Nanobody substitutions against a Clp protease subunit

The target is the ATP-dependent Clp protease proteolytic subunit from Bacteria candidate phyla.

Target sequence: MQIVNYIASGFGIHDSLTVFGREHDAAVTITGYGPIMSMGVLILQAGDIRRMPSNSRMLLHPTSTRISGDIGRAEFHIEEARALYTMYTEIISERVRNAGKEMTPEDVSNLMQANAGVGTHLTSEQALEFGLIDEIV

Starting nanobody, numbered sequentially: EVQLVESGGGLVQAGGSLRLSCAASGSISRFAVMRWYRQAPGKQRELVASIIDSGSTNYVDSVKGRFTISRDNAENTLYLQMNSLKPEDTAVYYCWDRYKSDPNLYYWGQGTQVTVSS

Computed backbone of the complex, before any changes:
């Protein structure tokens, strides 16, 4: 399942950066260039200083998955996809709460599903106020 | 555990100035991001200004040109210089600091009241 592997790789990158920062007592700076979406939003959250250019957009949008194979294999992949989706919404909502805003994982899911499933676009200023970035460059 | 204590608030007439201080009980060199927030009565807490480890700053539009965020690592203190104060600036002001290497390790101060009379 390539889509599940892609999502798992995004979490792997996020966790590797977090562990690196802790093990080396080092500040990690991550800059998102261009549209910041999908696993890119998550990876940015591993930074101690999370940056985006003033003209960039951040998109909170739903993840999609393709399920194929027999029913037993399909059910297993759906369970994995749900677990990763839950972890994604938990991390994003926690970052927003750290900035003093009320936000549940369900609220994040609603933003991701908004606009007929397109999701929610954030300007750099909105991302800053949400607590999803630290600096507009 | 770090404690943050704000001071410098008070009553001031419109057009006046105040300087807020946020004293940290530990070294502020360990913080990646330091910010001032404010909360007016009946409103949600909102960002005012931020400063990152490199010294780069960001401000919300309503305070640009009037407020200046700064820090003094030797004094372990974050500052907010507020000039040309308006009644709309009336709020409790809070400092907020987040550690390097752990985005879930952050601290809020207790807040200091700023009241701007017309």
């Amino acid at each position: 399942m390539q889509i599940v592997n892609y999502i798992a790789s995004g979490f792997g990158i996020h966790d590797s950066l977090t562990v690196f920062g802790r093990e080396h007592d080092a500040a990690v700076t991550i800059t998102g260039y261009g549209p910041i979406m999908s696993m890119g939003v998550l990876i940015l959250q591993a930074g101690d200083i999370r940056r985006m250019p003033s003209n960039s957009r951040m998109l909170l949008h739903p993840t999609s998955t393709r399920i194929s194979g027999d029913i037993g294999r399909a059910e297993f992949h759906i369970e994995e996809a749900r677990a990763l989706y839950t972890m994604y919404t938990e991390i994003i909502s926690e970052r927003v709460r750290n900035a003093g805003k009320e936000m549940t994982p369900e609220d994040v899911s609603n933003l991701m599903q908004a606009n007929a499933g397109v999701g929610t676009h954030l300007t750099s200023e909105q991302a800053l106020e949400f607590g999803l970035i630290d600096e507009i460059v | 555990e770090v404690q943050l204590v704000e001071s410098g608030g008070g009553l001031v007439q419109a057009g006046g100035s105040l300087r807020l201080s946020c004293a940290a009980s530990g070294s502020i060199s360990r913080f990646a991001v330091m910010r001032w927030y404010r909360q007016a009565p009946g409103k949600q807490r909102e960002l005012v200004a931020s400063i990152i480890d490199s010294g780069s700053t960001n401000y919300v539009d309503s305070v640009k040109g009037r407020f200046t965020i700064s820090r003094d690592n030797a004094e372990n203190t974050l500052y907010l210089q507020m000039n040309s104060l308006k009644p709309e600036d009336t709020a409790v002001y809070y400092c907020w600091d987040r550690y390097k290497s752990d985005p879930n390790l952050y601290y809020w101060g207790q807040g200091t009241q700023v009241t701007v009379s017309s």

Every structure and binding outcome here is a computed prediction, with no measurement behind it.

1. Q: Binder Arg98, in CDR3, forms a salt bridge with target Asp134 and hydrogen-bonds to the Asp48 backbone, close to positively charged Arg50. What does p.Arg98Trp do?
A: Predicted affinity is much lower, and no reliable pose emerges. Tryptophan probably cannot replace the charge pairing. The starting nanobody remains the parent sequence.

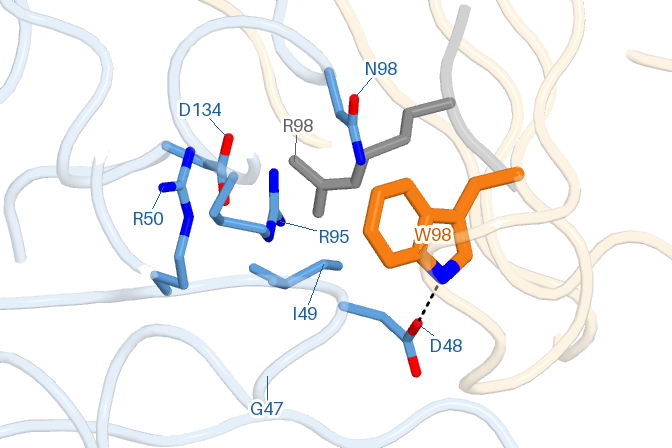
The p.Arg98Trp site, with the old side chain gray, the new one orange and target residues, including Asp48, Arg50 and Asp134, blue. The close-ups each come from a single predicted structure, whose polar contacts are dashed; the discussion ignores those that don't recur across predictions.

2. Q: Beside binder Arg98 and its salt bridge, Tyr99 only grazes target Asp48. How does p.Arg98Tyr + p.Tyr99His fare?
A: The pair gives far lower predicted affinity and an uncertain placement. Losing arginine is the likely cause, although histidine's share is unknown.

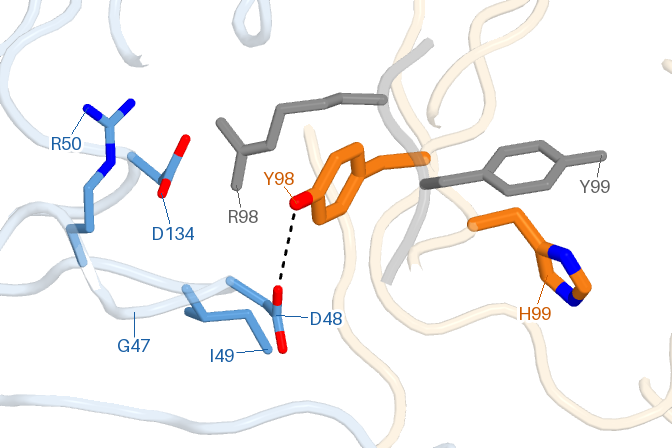
Substitutions p.Arg98Tyr + p.Tyr99His with target Asp48, Arg50 and Asp134.

3. Q: In CDR2, binder Ser56 hydrogen-bonds to target Glu135, and binder Asn58 rests against target Leu128. What follows from p.Ser56Thr + p.Asn58Thr?
A: Predicted affinity is lower. Branched threonine might fit poorly at either site, but there is no dependable structure to show this.

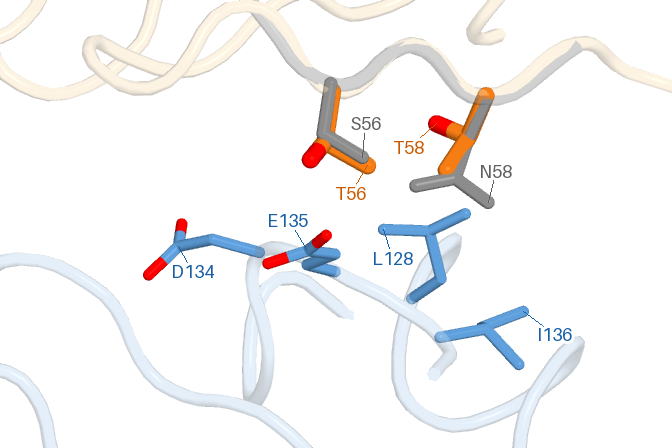
The p.Ser56Thr + p.Asn58Thr variant laid onto the parent's pose, with target Leu128 and Glu135.

4. Q: Binder Arg98 pairs with target Asp134, while binder Asn104 hydrogen-bonds to target Glu94 and Asn98. What about p.Arg98Lys + p.Asn104Asp?
A: This step lowers predicted affinity and leaves the pose unresolved. Lysine keeps the charge but may miss arginine's hydrogen-bond geometry, and aspartate could repel target Glu94.

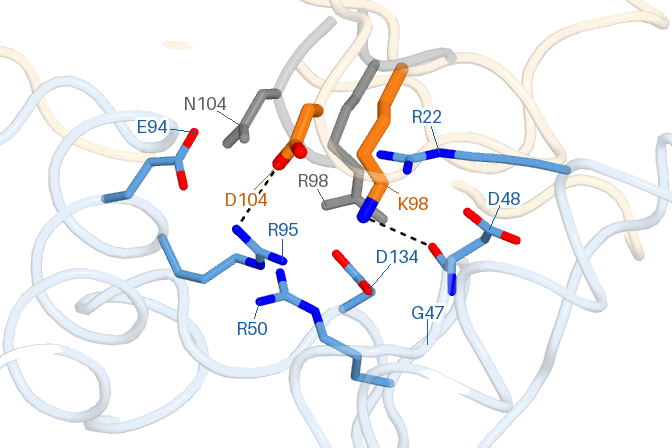
Substitutions p.Arg98Lys + p.Asn104Asp with target Asp48, Glu94 and Asp134.

5. Q: Binder Ser101 hydrogen-bonds to the target backbone at Gly21 and Ala26, and binder Arg98 bridges to target Asp134. What comes of p.Arg98Leu + p.Ser101Asp?
A: Much lower predicted affinity results, without a trustworthy pose. Leucine cannot form a salt bridge, and aspartate may be unwelcome near target Asp25 and Asp48.

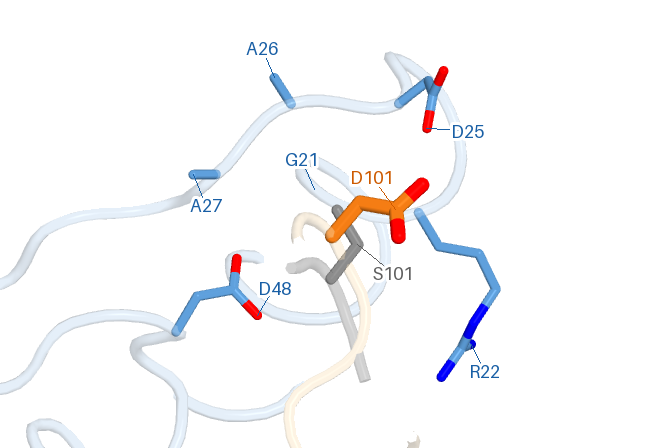
The p.Ser101Asp site with target Gly21, Asp25, Ala26 and Asp48.

6. Q: Binder Trp96, in CDR3, lies against target Asn98 and hydrogen-bonds to its backbone. How does p.Trp96His compare?
A: Its predicted affinity is lower, and its contacts are uncertain. Histidine can also donate a hydrogen bond, but the smaller ring may not reach.

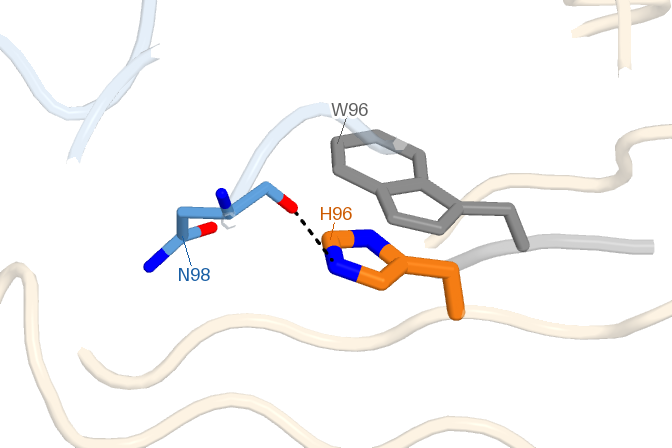
Substitution p.Trp96His beside target Asn98.

7. Q: Binder Val33, in CDR1, sits against target Asp134. What happens with p.Val33Ser?
A: Predicted affinity is far lower, and the nanobody cannot be placed reliably. Valine plausibly supplies close packing around the salt bridges to Asp134 that small, polar serine cannot.

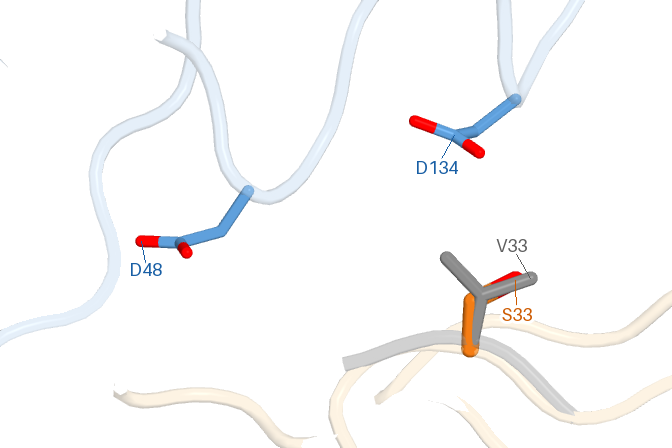
The p.Val33Ser variant laid onto the parent's pose, with target Asp48 and Asp134.

8. Q: Binder Ser56 hydrogen-bonds to target Glu135, and binder Ser101 to the target backbone at Gly21 and Ala26. What does p.Ser56Lys + p.Ser101Ile do?
A: Together they lower predicted affinity, with no clear binding geometry. Isoleucine's side chain cannot hydrogen-bond, which may matter, but this step does not separate the substitutions.

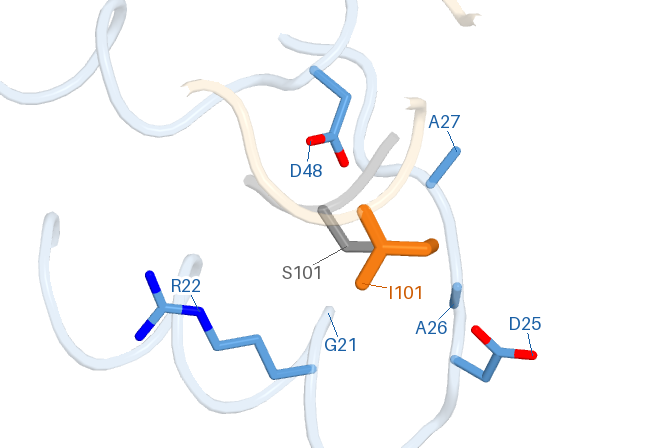
The p.Ser101Ile site with target Gly21, Ala26 and Asp48.

9. Q: Binder Ala32, in CDR1, touches target Asp48, and binder Lys100, in CDR3, touches target Ala27. How does p.Ala32Leu + p.Lys100Arg fare?
A: Predicted affinity is higher, and this variant becomes the parent sequence. Leu32 reaches both target Ala27 and Asp48, while Arg100 lies against Asp48 and forms a salt bridge with target Asp25. Binder Ser101 loses its bond to target Ala26, and binder Asn104 its packing against target Glu94. Fuller packing and the new charge pair probably outweigh those losses, though neither substitution can be credited alone.

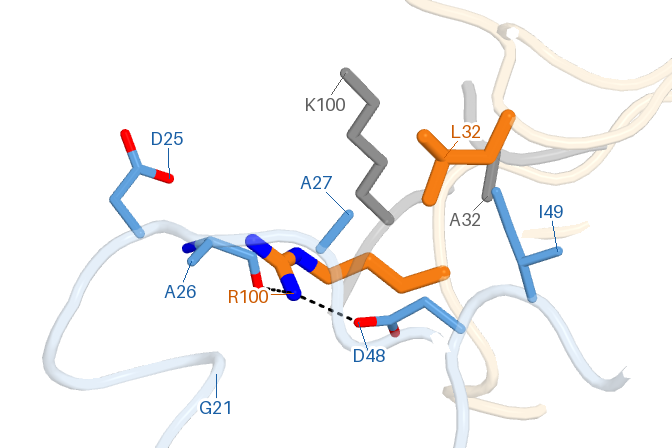
Substitutions p.Ala32Leu + p.Lys100Arg with target Asp25, Ala27 and Asp48.

10. Q: Binder Asp53, in CDR2, makes only glancing contact with target Ile49. What follows from p.Asp53Leu?
A: The variant has much lower predicted affinity and no settled pose. The contacts do not explain this; aspartate may support the loop's shape.

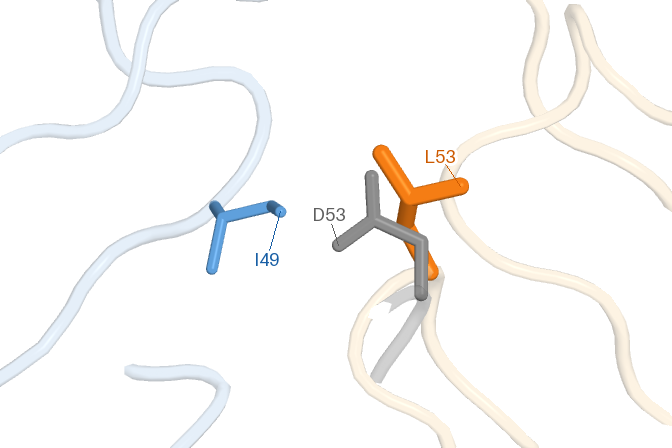
Substitution p.Asp53Leu beside target Ile49.

11. Q: Binder Ser56 touches and hydrogen-bonds to target Glu135. What does p.Ser56Lys do alone?
A: Predicted affinity is lower. Yet lysine forms a salt bridge with Glu135 and a hydrogen bond to the target's Ile136 backbone, so the contacts do not account for the result. Ordering and desolvating a long, charged side chain may cost more than it returns.

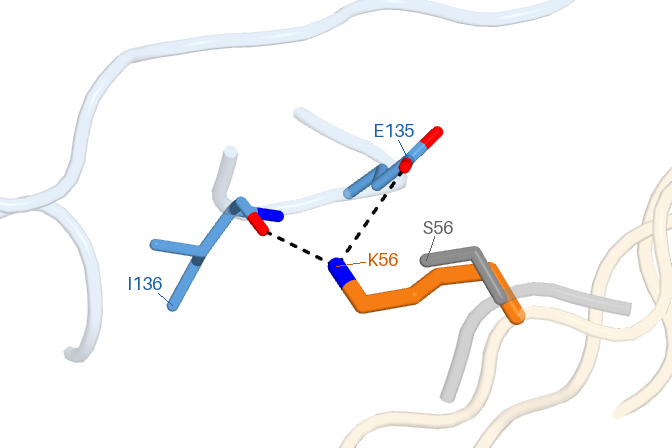
Substitution p.Ser56Lys with target Glu135 and Ile136.

12. Q: Binder Tyr106, in CDR3, leans on target Asn98 and hydrogen-bonds to it. What about p.Tyr106Ala?
A: Predicted affinity is essentially unchanged, and the parent sequence keeps tyrosine. Alanine hardly reaches Asn98, suggesting that the tyrosine contact contributes little overall.

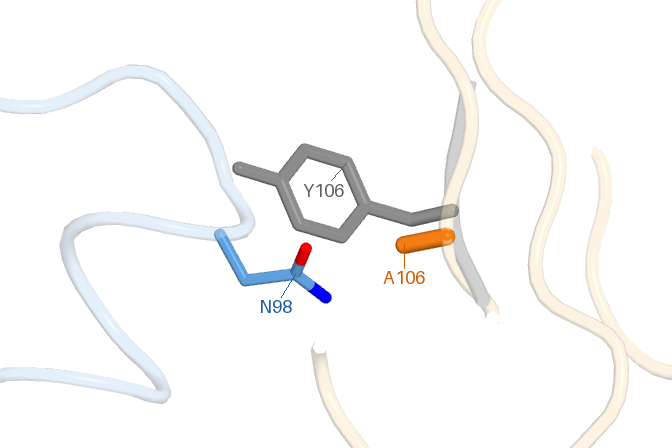
Substitution p.Tyr106Ala beside target Asn98.

13. Q: Binder Arg35, in CDR1, forms a salt bridge with target Asp134 and hydrogen-bonds to the Ile133 backbone, near target Arg50. What comes of p.Arg35Gly?
A: Far lower predicted affinity follows, with the pose in doubt. Glycine can make neither side-chain interaction, and their value apparently exceeds any repulsion from Arg50.

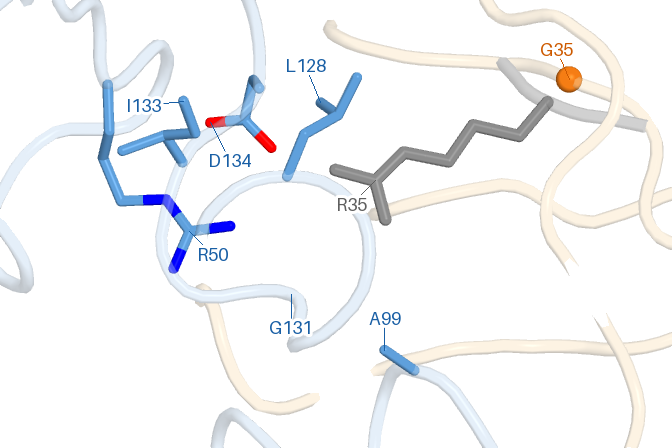
The p.Arg35Gly variant laid onto the parent's pose, with target Arg50, Ile133 and Asp134.

14. Q: Binder Ile52, in CDR2, lies against target Asp134 and Glu135, while binder Arg35 pairs with Asp134. How does p.Arg35Met + p.Ile52Leu compare?
A: Predicted affinity is much lower, and no convincing complex emerges. Methionine offers length without charge, so the missing salt bridge is again a suspect, although leucine may contribute.

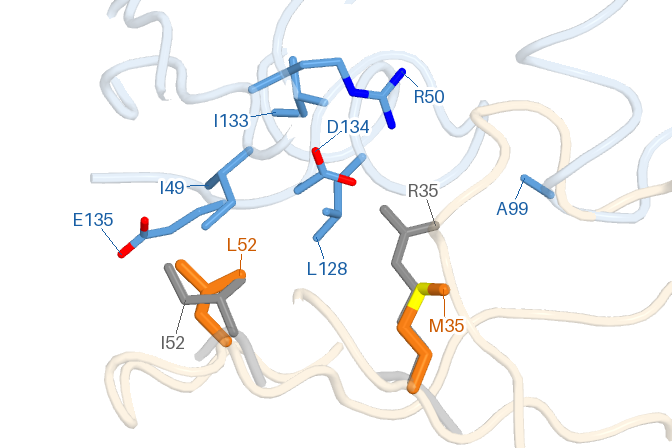
The p.Arg35Met + p.Ile52Leu variant laid onto the parent's pose, with target Ile133, Asp134 and Glu135.

15. Q: Binder Ser101 now hydrogen-bonds to the target backbone at Gly47 and Asp48, and its own backbone bonds to Asp48. What happens with p.Ser101Asn?
A: The substitution gives higher predicted affinity and joins the parent sequence. The backbone of Asn101 bonds to target Arg22 as well as Asp48. A neutral, polar residue may seat the loop well here, though these contacts leave the side chain's role unclear.

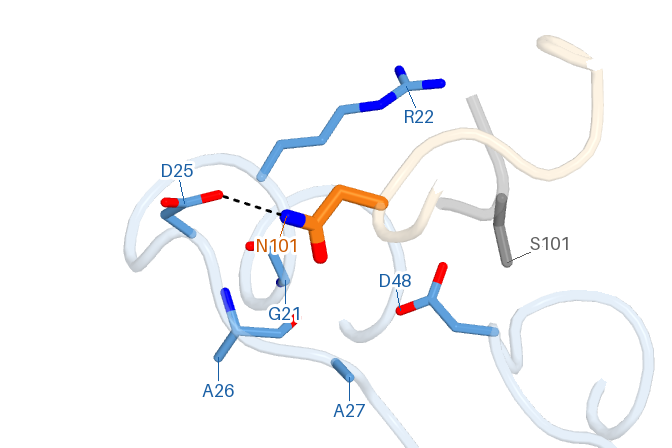
Substitution p.Ser101Asn, with the old binder laid onto the new pose, near target Arg22 and Asp48.

16. Q: In CDR2, binder Ser50 only brushes target Leu128 and Asp134, and binder Ser54 has no consistent target partner. What does p.Ser50Thr + p.Ser54Tyr do?
A: Predicted affinity is higher, and both substitutions are kept. Tyr54 lies against target Ile49 and Glu135 and hydrogen-bonds to the latter, while Thr50 remains marginal. Binder Asn101 also gains contact with target Arg95. Tyrosine's ring and hydroxyl plausibly suit this mixed nonpolar and acidic patch, but its effect is not isolated from threonine's.

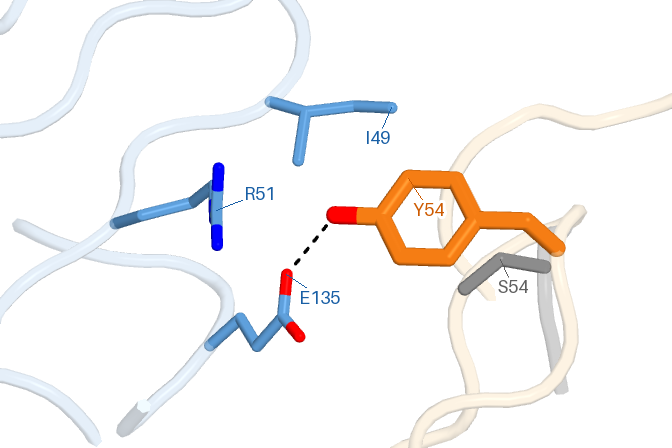
The p.Ser54Tyr site with target Ile49, Arg51 and Glu135.

The best design overall carries p.Ala32Leu + p.Ser50Thr + p.Ser54Tyr + p.Lys100Arg + p.Ser101Asn. Its predicted affinity is much higher than the starting nanobody's, and its interface is modelled with confidence.

Final sequence: EVQLVESGGGLVQAGGSLRLSCAASGSISRFLVMRWYRQAPGKQRELVATIIDYGSTNYVDSVKGRFTISRDNAENTLYLQMNSLKPEDTAVYYCWDRYRNDPNLYYWGQGTQVTVSS

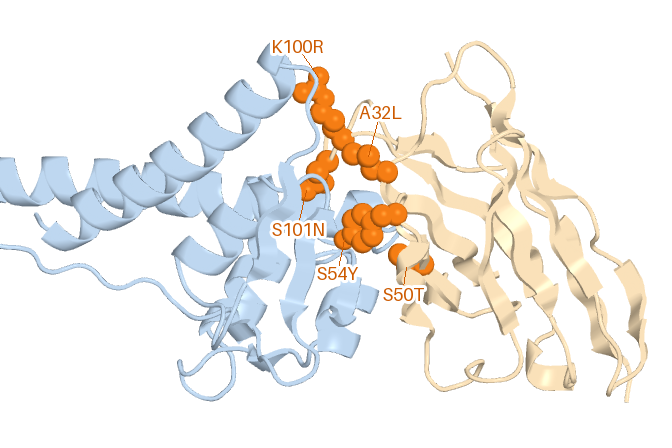
The whole final complex, with the target pale blue, the binder pale orange and side chains that differ from the start as orange spheres.

The predictions favor a binder centered on target Asp134, with arginines at binder positions 35 and 98 supplying salt bridges and hydrogen bonds to the target backbone, and Val33 packed alongside. They also favor keeping binder Trp96 against target Asn98, small Ser56 beside target Glu135, and binder Asp53 despite its scant contact. Binder Tyr106 appears dispensable.

Around this core, the favored additions are binder Leu32 together with Arg100, covering target Ala27 and Asp48 and pairing with Asp25, and binder Tyr54 together with Thr50, the ring covering target Ile49 and Glu135. Binder position 101 appears to suit neutral, polar asparagine, which in the final model hydrogen-bonds to target Arg95 and the backbones of Gln45 and Gly47.

The predictions argue against replacing either central arginine, or placing serine at binder position 33, leucine at 53, lysine at 56 or histidine at 96. Aspartate and isoleucine at 101 are also doubtful, though each appears only alongside another substitution. As binder Lys56 shows, an extra salt bridge does not guarantee higher predicted affinity.